# Side-chain replacements in a minibinder against a Cupriavidus AP2 domain-containing protein

The target is an AP2 domain-containing protein from Cupriavidus.

Target sequence: MKNNQKQYTVAVHPIQQHPGRWFATYVVSRYENGREHVLESRSLRESLHRTEAKAKHAARRAGEVAISRLAGNFLSTHVGR

Starting binder: MEEELRRWFERQAGKLEGSNRVRFEANADKLLDLIEQGEADPETIRIYQRQFAKIFRDAGEEEGLESLVEIFRELLQ

In silico complex, binder last:
């Protein structure tokens, strides 16, 4: 991980819909000049979880994948015809 | 009641920033969907009330906490 200059963060905020039913929800942000800029927010509808802890774990993994995608896509800015 | 709740969500989201606003809007959207589908029972509504309360506390929005009690009391009638 040589290029860690980008200040991406993952925050996880599961949403409980019923007892034993939690949506995995994450927010990916970037900080610029101390100000938070939200880049992606997603609620994973198809991964309902029985506990908050499991929903947090799933959300964090998904958010980390999203960071990898966002950081990689910055260098790949065009879609050729 | 749905219209009043939607306007309340919009007003409260306008006072929030960054990830707290996004959290609030995500919870609001999910609850509104359940209400529109006729699937929001009192237990579910109270779960969401607790989640909104946590967001307001994390954001330091004391006025939001007071307003939350009032509008959810009406919603649970």
């Amino acid at each position: 991980m040589k290029n860690n200059q980008k200040q991406y963060t993952v925050a996880v905020h599961p949403i409980q819909q019923h007892p034993g039913r939690w949506f995995a929800t994450y927010v990916v942000s970037r900080y610029e000049n101390g100000r938070e800029h939200v880049l992606e927010s997603r609620s994973l509808r198809e991964s309902l979880h029985r506990t908050e802890a499991k929903a947090k774990h799933a959300a964090r993994r998904a958010g980390e994948v999203a960071i990898s995608r966002l950081a990689g896509n910055f260098l790949s800015t065009h879609v050729g015809r | 009641m749905e219209e009043e709740l939607r306007r309340w969500f919009e007003r409260q989201a306008g006072k929030l920033e960054g990830s707290n606003r996004v959290r609030f809007e995500a919870n609001a959207d999910k609850l509104l969907d359940l209400i529109e589908q006729g699937e929001a029972d009192p237990e579910t509504i109270r779960i969401y009330q607790r989640q909104f309360a946590k967001i307001f506390r994390d954001a330091g929005e004391e006025e939001g906490l007071e307003s939350l009690v009032e509008i959810f009391r009406e919603l649970l009638q």

All structures and binding outcomes here are computed predictions, and none has been checked by experiment.

## Binder helices 2 and 3 along the target's His13 strand

So here's the deal with changing binder arginine 23 to glutamate: predicted binding is far worse. Arg23, on helix 2, lies against target His13 and hydrogen bonds to it. Glutamate is shorter and oppositely charged, and with it the binder has no reliable placement on the target. The starting design remains the current lead.

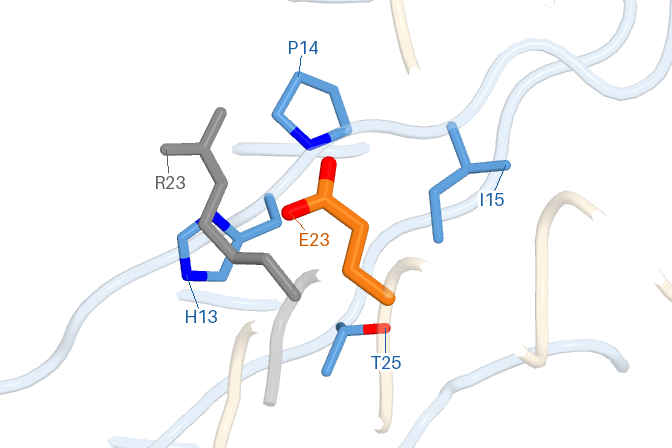
Arginine 23 to glutamate, with the old side chain in gray, the new one in orange, and target His13, Pro14, Ile15 and Thr25 in blue. Only one of the repeated predictions is pictured each time, with dashes for its possible hydrogen bonds; some don't hold up in repeat predictions, and the text doesn't count them.

With valine 22 to serine and glutamine 51 to serine in place, the binder is predicted to bind far worse. Val22 rests on target Val38, while Gln51, on helix 3, touches target Ile15 and Gln16 and hydrogen bonds to the Gln16 backbone. Serine probably offers too little nonpolar surface at one site and too little reach at the other, but no convincing complex emerges and the effects cannot be separated.

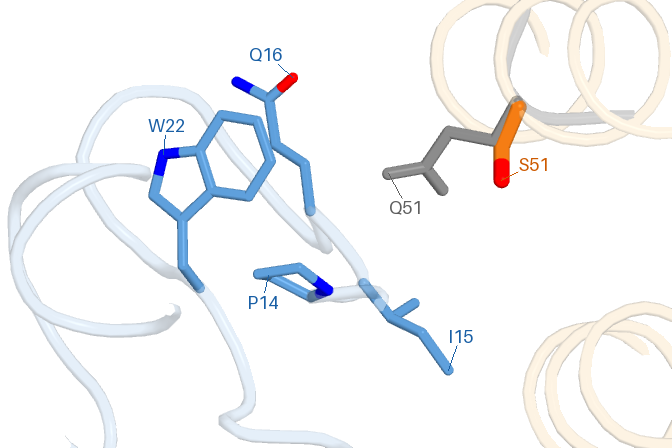
Glutamine 51 to serine, overlaid on the earlier design's pose beside target Pro14, Ile15, Gln16 and Trp22.

Changing tyrosine 48 to tryptophan in the binder strengthens predicted binding. On helix 3, Tyr48 contacts only target Ile15. Trp48 keeps that contact, extends to target Gln17 and hydrogen bonds to its backbone. The indole offers a broad face and an NH donor, which seem to suit this stretch of strand. This design becomes the current lead.

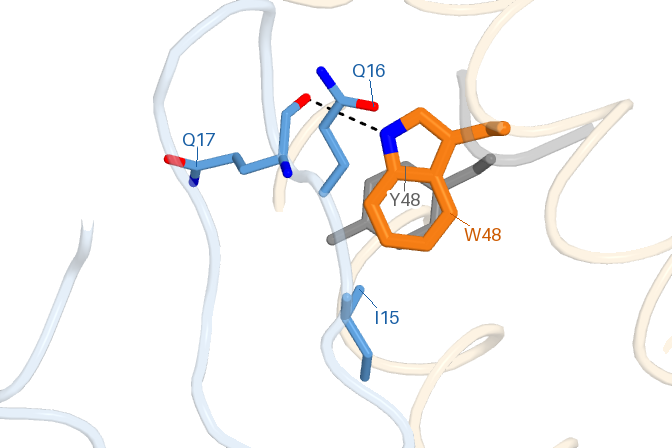
Tyrosine 48 to tryptophan, with target Ile15, Gln16 and Gln17.

## The binder's loops and neighboring helix positions

Here's the deal with glycine 18 to asparagine, glutamate 39 to threonine and glutamine 51 to arginine together: modelled binding is far worse. In the binder's loops, Gly18 only grazes target Glu36 and Val38, and Glu39 hydrogen bonds to target His18. The variant has no dependable pose. Disturbing the bond from binder Gln51 to the target Gln16 backbone is one possible cause, though either loop replacement could contribute.

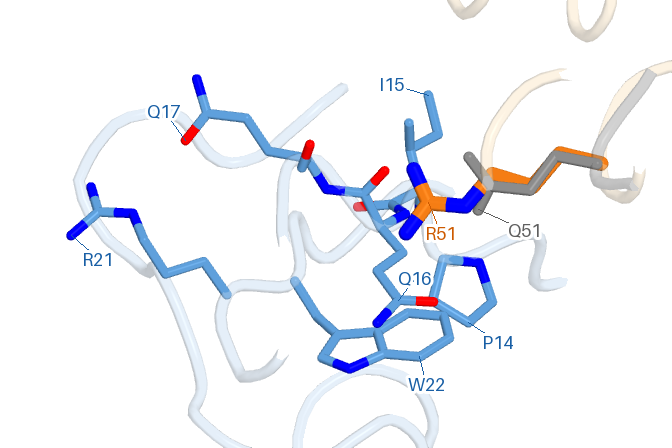
Glutamine 51 to arginine, overlaid on the earlier design's pose near target Ile15, Gln16, Gln17 and Trp22.

With arginine 23 to threonine, glutamate 39 to aspartate and tryptophan 48 to serine in place, the binder is expected to bind about the same. Thr23 touches target His13 without a hydrogen bond, Asp39 hardly reaches target His18, and Ser48 makes no lasting contact. Binder Gln51 also loses its bond to the target backbone.

New contacts may compensate: binder Lys30 meets target Gln17 and bonds to the Gln16 backbone, and binder Asp33 forms a salt bridge with target Arg45. The current lead stays, Trp48 included.

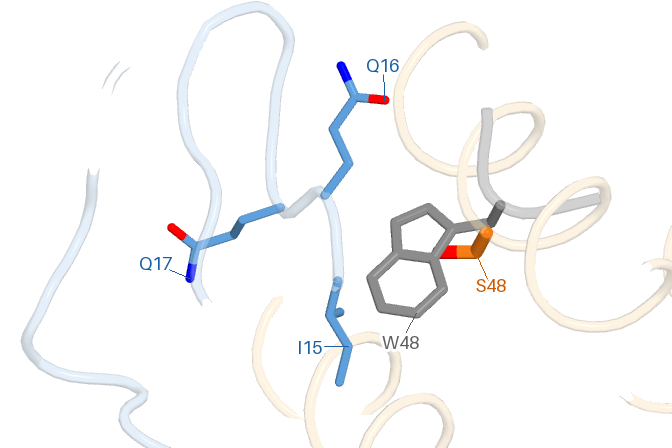
Tryptophan 48 to serine, with target Ile15, Gln16 and Gln17.

Combining asparagine 27 to methionine, glutamate 39 to asparagine and tryptophan 48 to tyrosine greatly weakens predicted binding. In the current lead, Asn27 and Trp48 both lean on target Ile15, and Glu39 bonds to target His18. The variant cannot be placed with confidence. Since the starting design docks with Tyr48, that reversion alone seems unlikely to explain it.

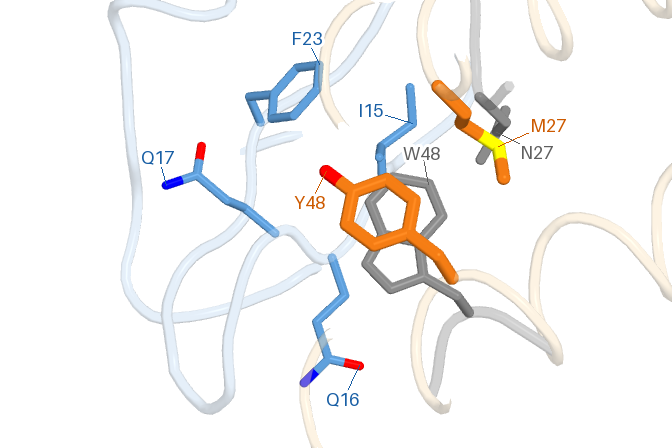
Tryptophan 48 to tyrosine and asparagine 27 to methionine, with target Ile15, Gln16, Gln17 and Phe23.

For serine 19 to aspartate, leucine 34 to phenylalanine and isoleucine 47 to phenylalanine, the story is far worse predicted binding. Ser19 hydrogen bonds to target Glu36, Leu34 sits against target Gln17 and His18, and Ile47 against target Gln16 and Pro19. Aspartate could repel that glutamate, and the rings could crowd their sites, but there is no trustworthy pose to check either idea against.

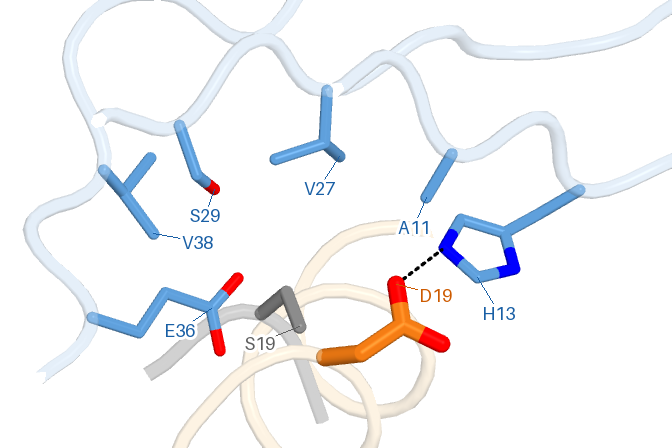
Serine 19 to aspartate, with target residues including Val27, Ser29, Glu36 and Val38.

With threonine 44 to valine in place, computed binding is about the same. Thr44 hydrogen bonds to target His18, and the similarly shaped valine simply rests against it. That histidine also gains contact with binder Ile47 and loses it with binder Leu34. The hydroxyl looks dispensable, though the current lead keeps Thr44.

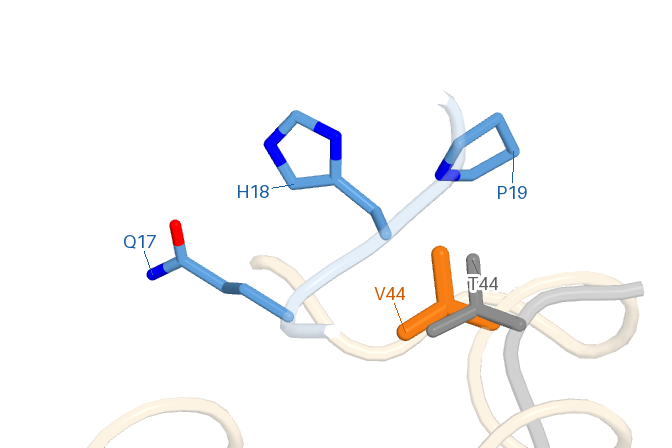
Threonine 44 to valine, with target Gln17, His18 and Pro19.

## Helix 2 and the loop leading into it

Changing arginine 23 to glutamate, now in the binder carrying Trp48, greatly weakens predicted binding. As before, Arg23 lies against target His13 and bonds to it, and the glutamate variant finds no settled position. Threonine is tolerated here alongside other replacements, so the negative charge is a likelier problem than the missing hydrogen bond.

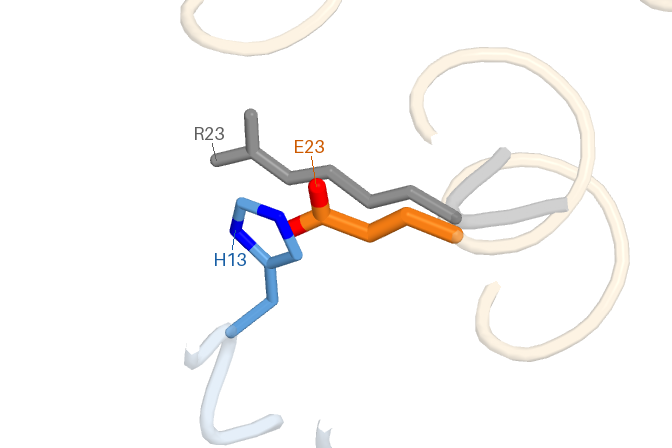
Arginine 23 to glutamate, overlaid on the earlier design's pose beside target His13.

So here's the deal with arginine 23 to tryptophan plus lysine 30 to isoleucine: it is predicted to bind worse. Trp23 gives up the hydrogen bond but spreads over target Ala11, Val12, His13, Thr25, Tyr26 and Val27. Ile30 keeps the lysine's contact with target Phe23 and adds Arg45. Binder Asp33 pairs with target Arg45 and binder Ile55 reaches target His13, while binder Leu34 leaves target His18. These broader contacts don't explain the decline.

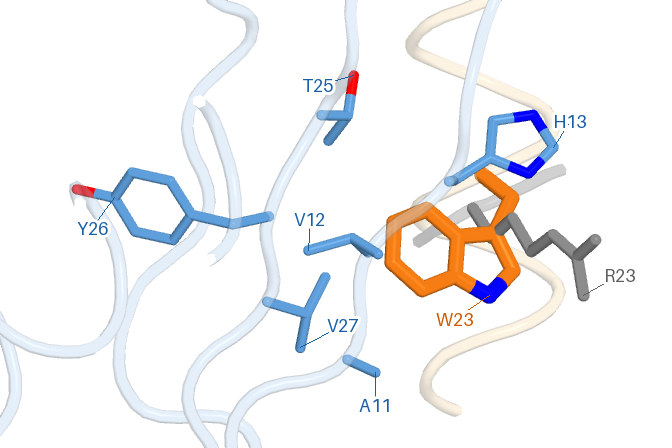
Arginine 23 to tryptophan, with target Ala11, Val12, His13, Thr25, Tyr26 and Val27.

With only glycine 18 to lysine in place, the binder is expected to bind far worse. Gly18 merely brushes target Glu36 and Val38, yet the variant has no well-defined pose. Glycine allows backbone angles that other residues resist, so the loop may need that freedom or lack room for a side chain. Either would fit the earlier design carrying Asn18.

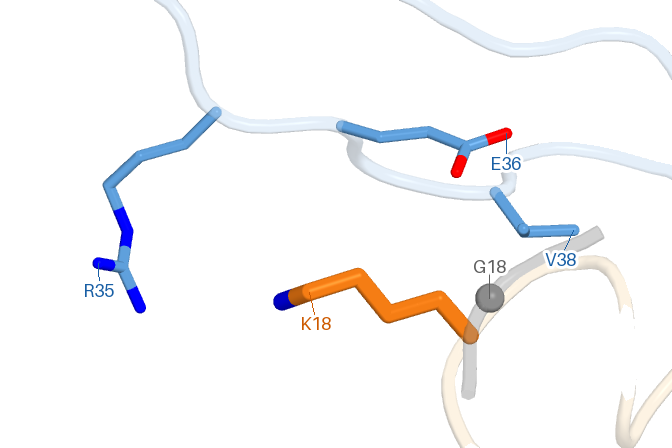
Glycine 18 to lysine, with target Arg35, Glu36 and Val38.

## Around target Gln16 to Pro19

Changing leucine 34 to threonine in the binder leaves predicted binding essentially as is. Leu34 touches target Gln17 and His18. Thr34 loses the histidine but stays against Gln17 and hydrogen bonds to it, and binder Gln37 adds a bond to the same glutamine. Polar contacts appear to offset the lost packing, and the current lead retains Leu34.

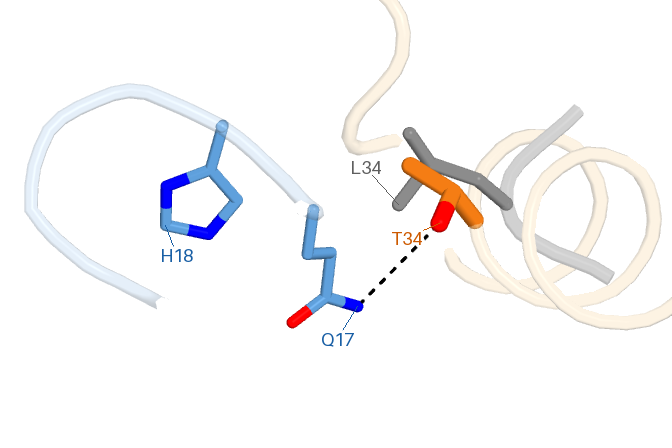
Leucine 34 to threonine, with target Gln17 and His18.

For glutamate 43 to tryptophan with glutamine 51 to isoleucine, the upshot is far worse modelled binding. Glu43 only skims target Pro19, whereas Gln51 makes a bond to the target Gln16 backbone that isoleucine's side chain cannot. No reliable complex emerges. Suspicion again falls on position 51, but the bulky Trp43 could also be responsible.

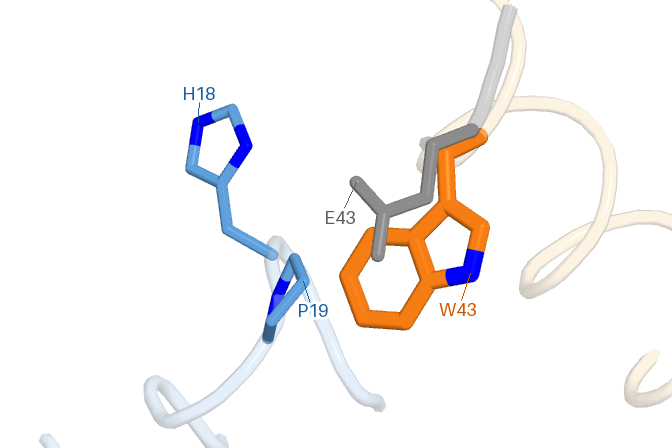
Glutamate 43 to tryptophan, overlaid on the earlier design's pose near target His18 and Pro19.

With tryptophan 48 to glutamine in place, the binder is predicted to bind worse. Gln48 hydrogen bonds to the backbone of target Gln16 and Gln17 but loses the ring's packing against Ile15 and Gln17. Binder Asp33 pairs with target Arg45, and target His18 rests on binder Thr44 and Ile47 instead of Leu34.

Packing seems to be worth more here than added hydrogen bonding. The Ser48 design holds level without a ring, but its other replacements may make up the difference.

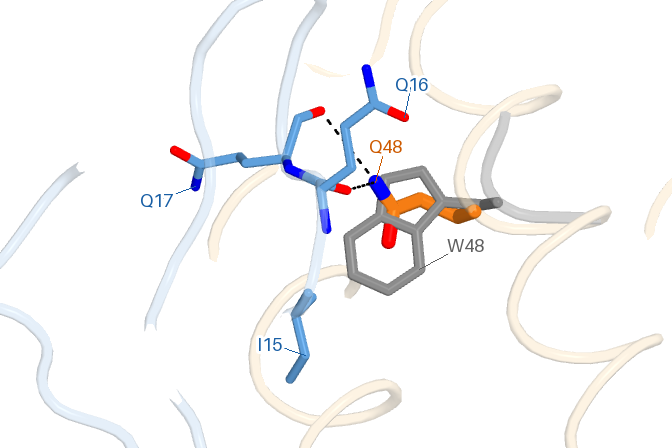
Tryptophan 48 to glutamine, with target Ile15, Gln16 and Gln17.

## Helix 2 against target Phe23, Val27 and Arg45

Combining lysine 30 to valine, aspartate 33 to glutamate and isoleucine 55 to valine strengthens predicted binding. Where Lys30 touches target Phe23, Val30 also meets Ile15 and Arg45. Asp33 has no steady partner in the current lead, but Glu33 forms a salt bridge with target Arg45. Neither residue at binder position 55 makes lasting contact, and binder Arg23 loses its hydrogen bond to target His13.

Glutamate's extra reach may help, although no replacement is isolated, and Asp33 makes the same bridge in designs that don't improve. All three replacements go forward as the current lead.

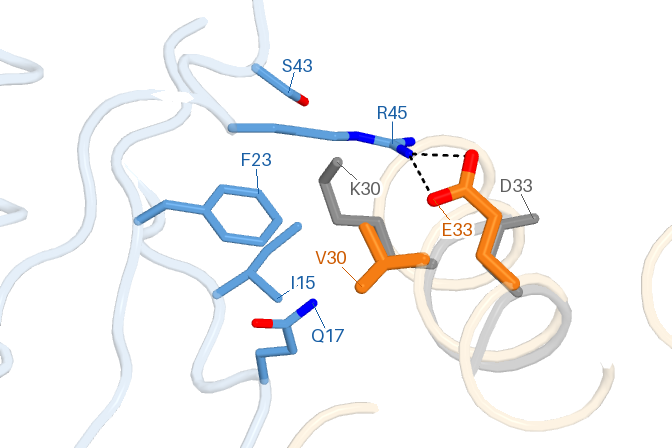
Lysine 30 to valine and aspartate 33 to glutamate, with target Ile15, Gln17, Phe23, Ser43 and Arg45.

Here's the deal with valine 30 to lysine plus tryptophan 48 to phenylalanine: it is predicted to bind better. The restored Lys30 leaves target Ile15, keeps Phe23, and both touches and hydrogen bonds to Gln17. It sits near the like charge of target Arg45, which binder Glu33 may soften. Phe48 stays on target Ile15 and trades tryptophan's bond to the Gln17 backbone for packing against that residue.

Elsewhere, binder Val22 shifts from target Val38 to Ser41, and binder Ile47 and Gln51 pick up target His18 and Ile15, respectively. The credit can't be divided between the replacements, and both enter the current lead.

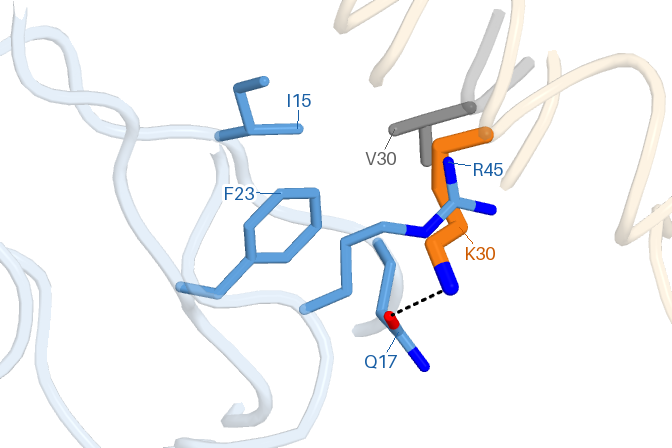
Valine 30 to lysine, with target Ile15, Gln17, Phe23 and Arg45.

With valine 22 to alanine in place, computed binding is far worse. Val22 spans target Val27 and Ser41, while alanine reaches only Val27. On helix 3, Ile47 loses target Pro19 and Phe48 loses target Gln17, although Thr44 gains a bond to that glutamine's backbone. Valine's bulk may help seat the whole binder, which also fits the earlier design carrying Ser22.

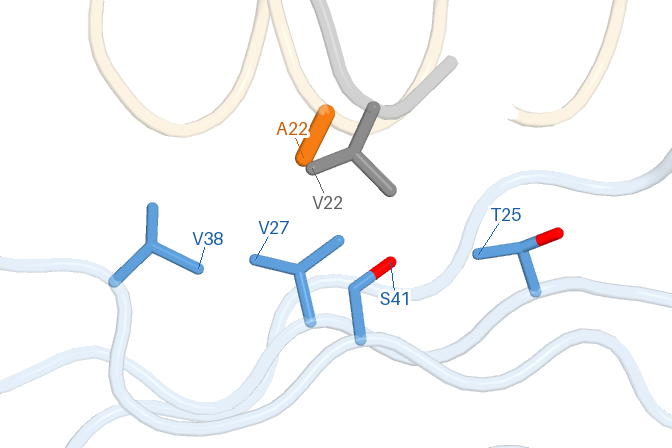
Valine 22 to alanine, with target Thr25, Val27, Val38 and Ser41.

Combining lysine 30 to arginine, glutamate 33 to asparagine and isoleucine 47 to lysine greatly weakens predicted binding. Asn33 cannot replace Glu33's salt bridge to target Arg45, Arg30 keeps a positive charge where Lys30 approaches that arginine, and Lys47 adds charge where isoleucine fits against target Gln16, His18 and Pro19. Repulsion and poorer packing are both plausible, but the pose is too uncertain to tell. The current lead stands.

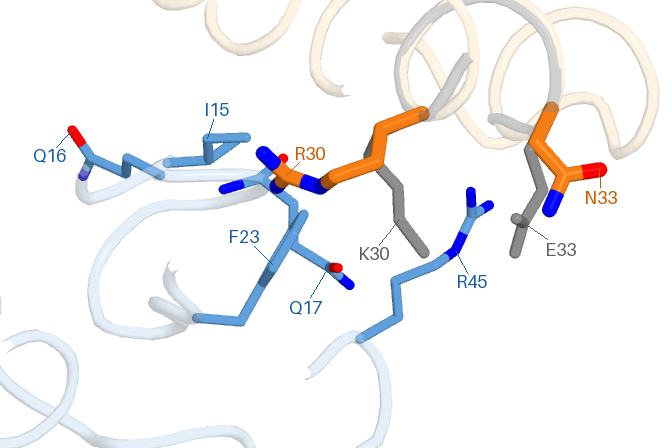
Lysine 30 to arginine and glutamate 33 to asparagine, overlaid on the earlier design's pose near target Ile15, Gln16, Gln17, Phe23 and Arg45.

## The interface as a whole

The best design overall is: MEEELRRWFERQAGKLEGSNRVRFEANADKLLELIEQGEADPETIRIFQRQFAKVFRDAGEEEGLESLVEIFRELLQ

It differs from the start by aspartate 33 to glutamate, tyrosine 48 to phenylalanine and isoleucine 55 to valine. Its predicted binding is far better, and its interface is modelled with confidence.

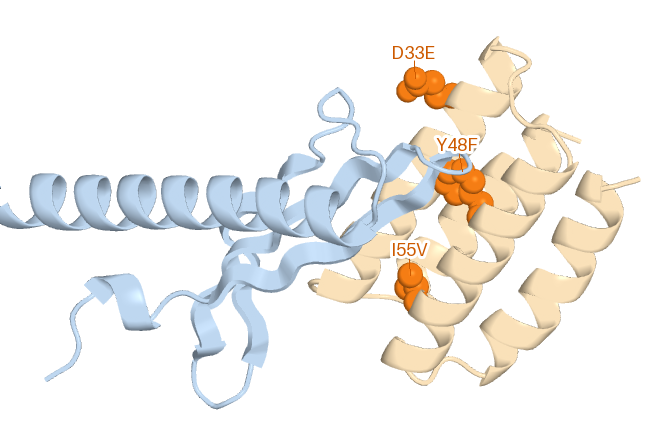
The final complex, with the target in pale blue, the binder in pale orange and the side chains that differ from the start as orange spheres.

The predictions favor a binder that covers the target from Ile15 to Pro19. On helix 3, that means phenylalanine or tryptophan at 48, isoleucine at 47, and Gln51 bonding to the target Gln16 backbone, though positions 47 and 51 are never varied alone. On helix 2, they favor valine's nonpolar bulk at 22, and a combination of neutral, polar Ser19 at target Glu36, Asn27 on target Ile15, Lys30 at target Gln17 and Phe23, and acidic Glu33 facing target Arg45. There is latitude at binder positions 34 and 44, which accept threonine and valine, respectively.

The clearest things to avoid in the binder, each predicted to hurt on its own, are lysine in place of Gly18, alanine at 22, glutamate at 23 and glutamine in place of the ring at 48.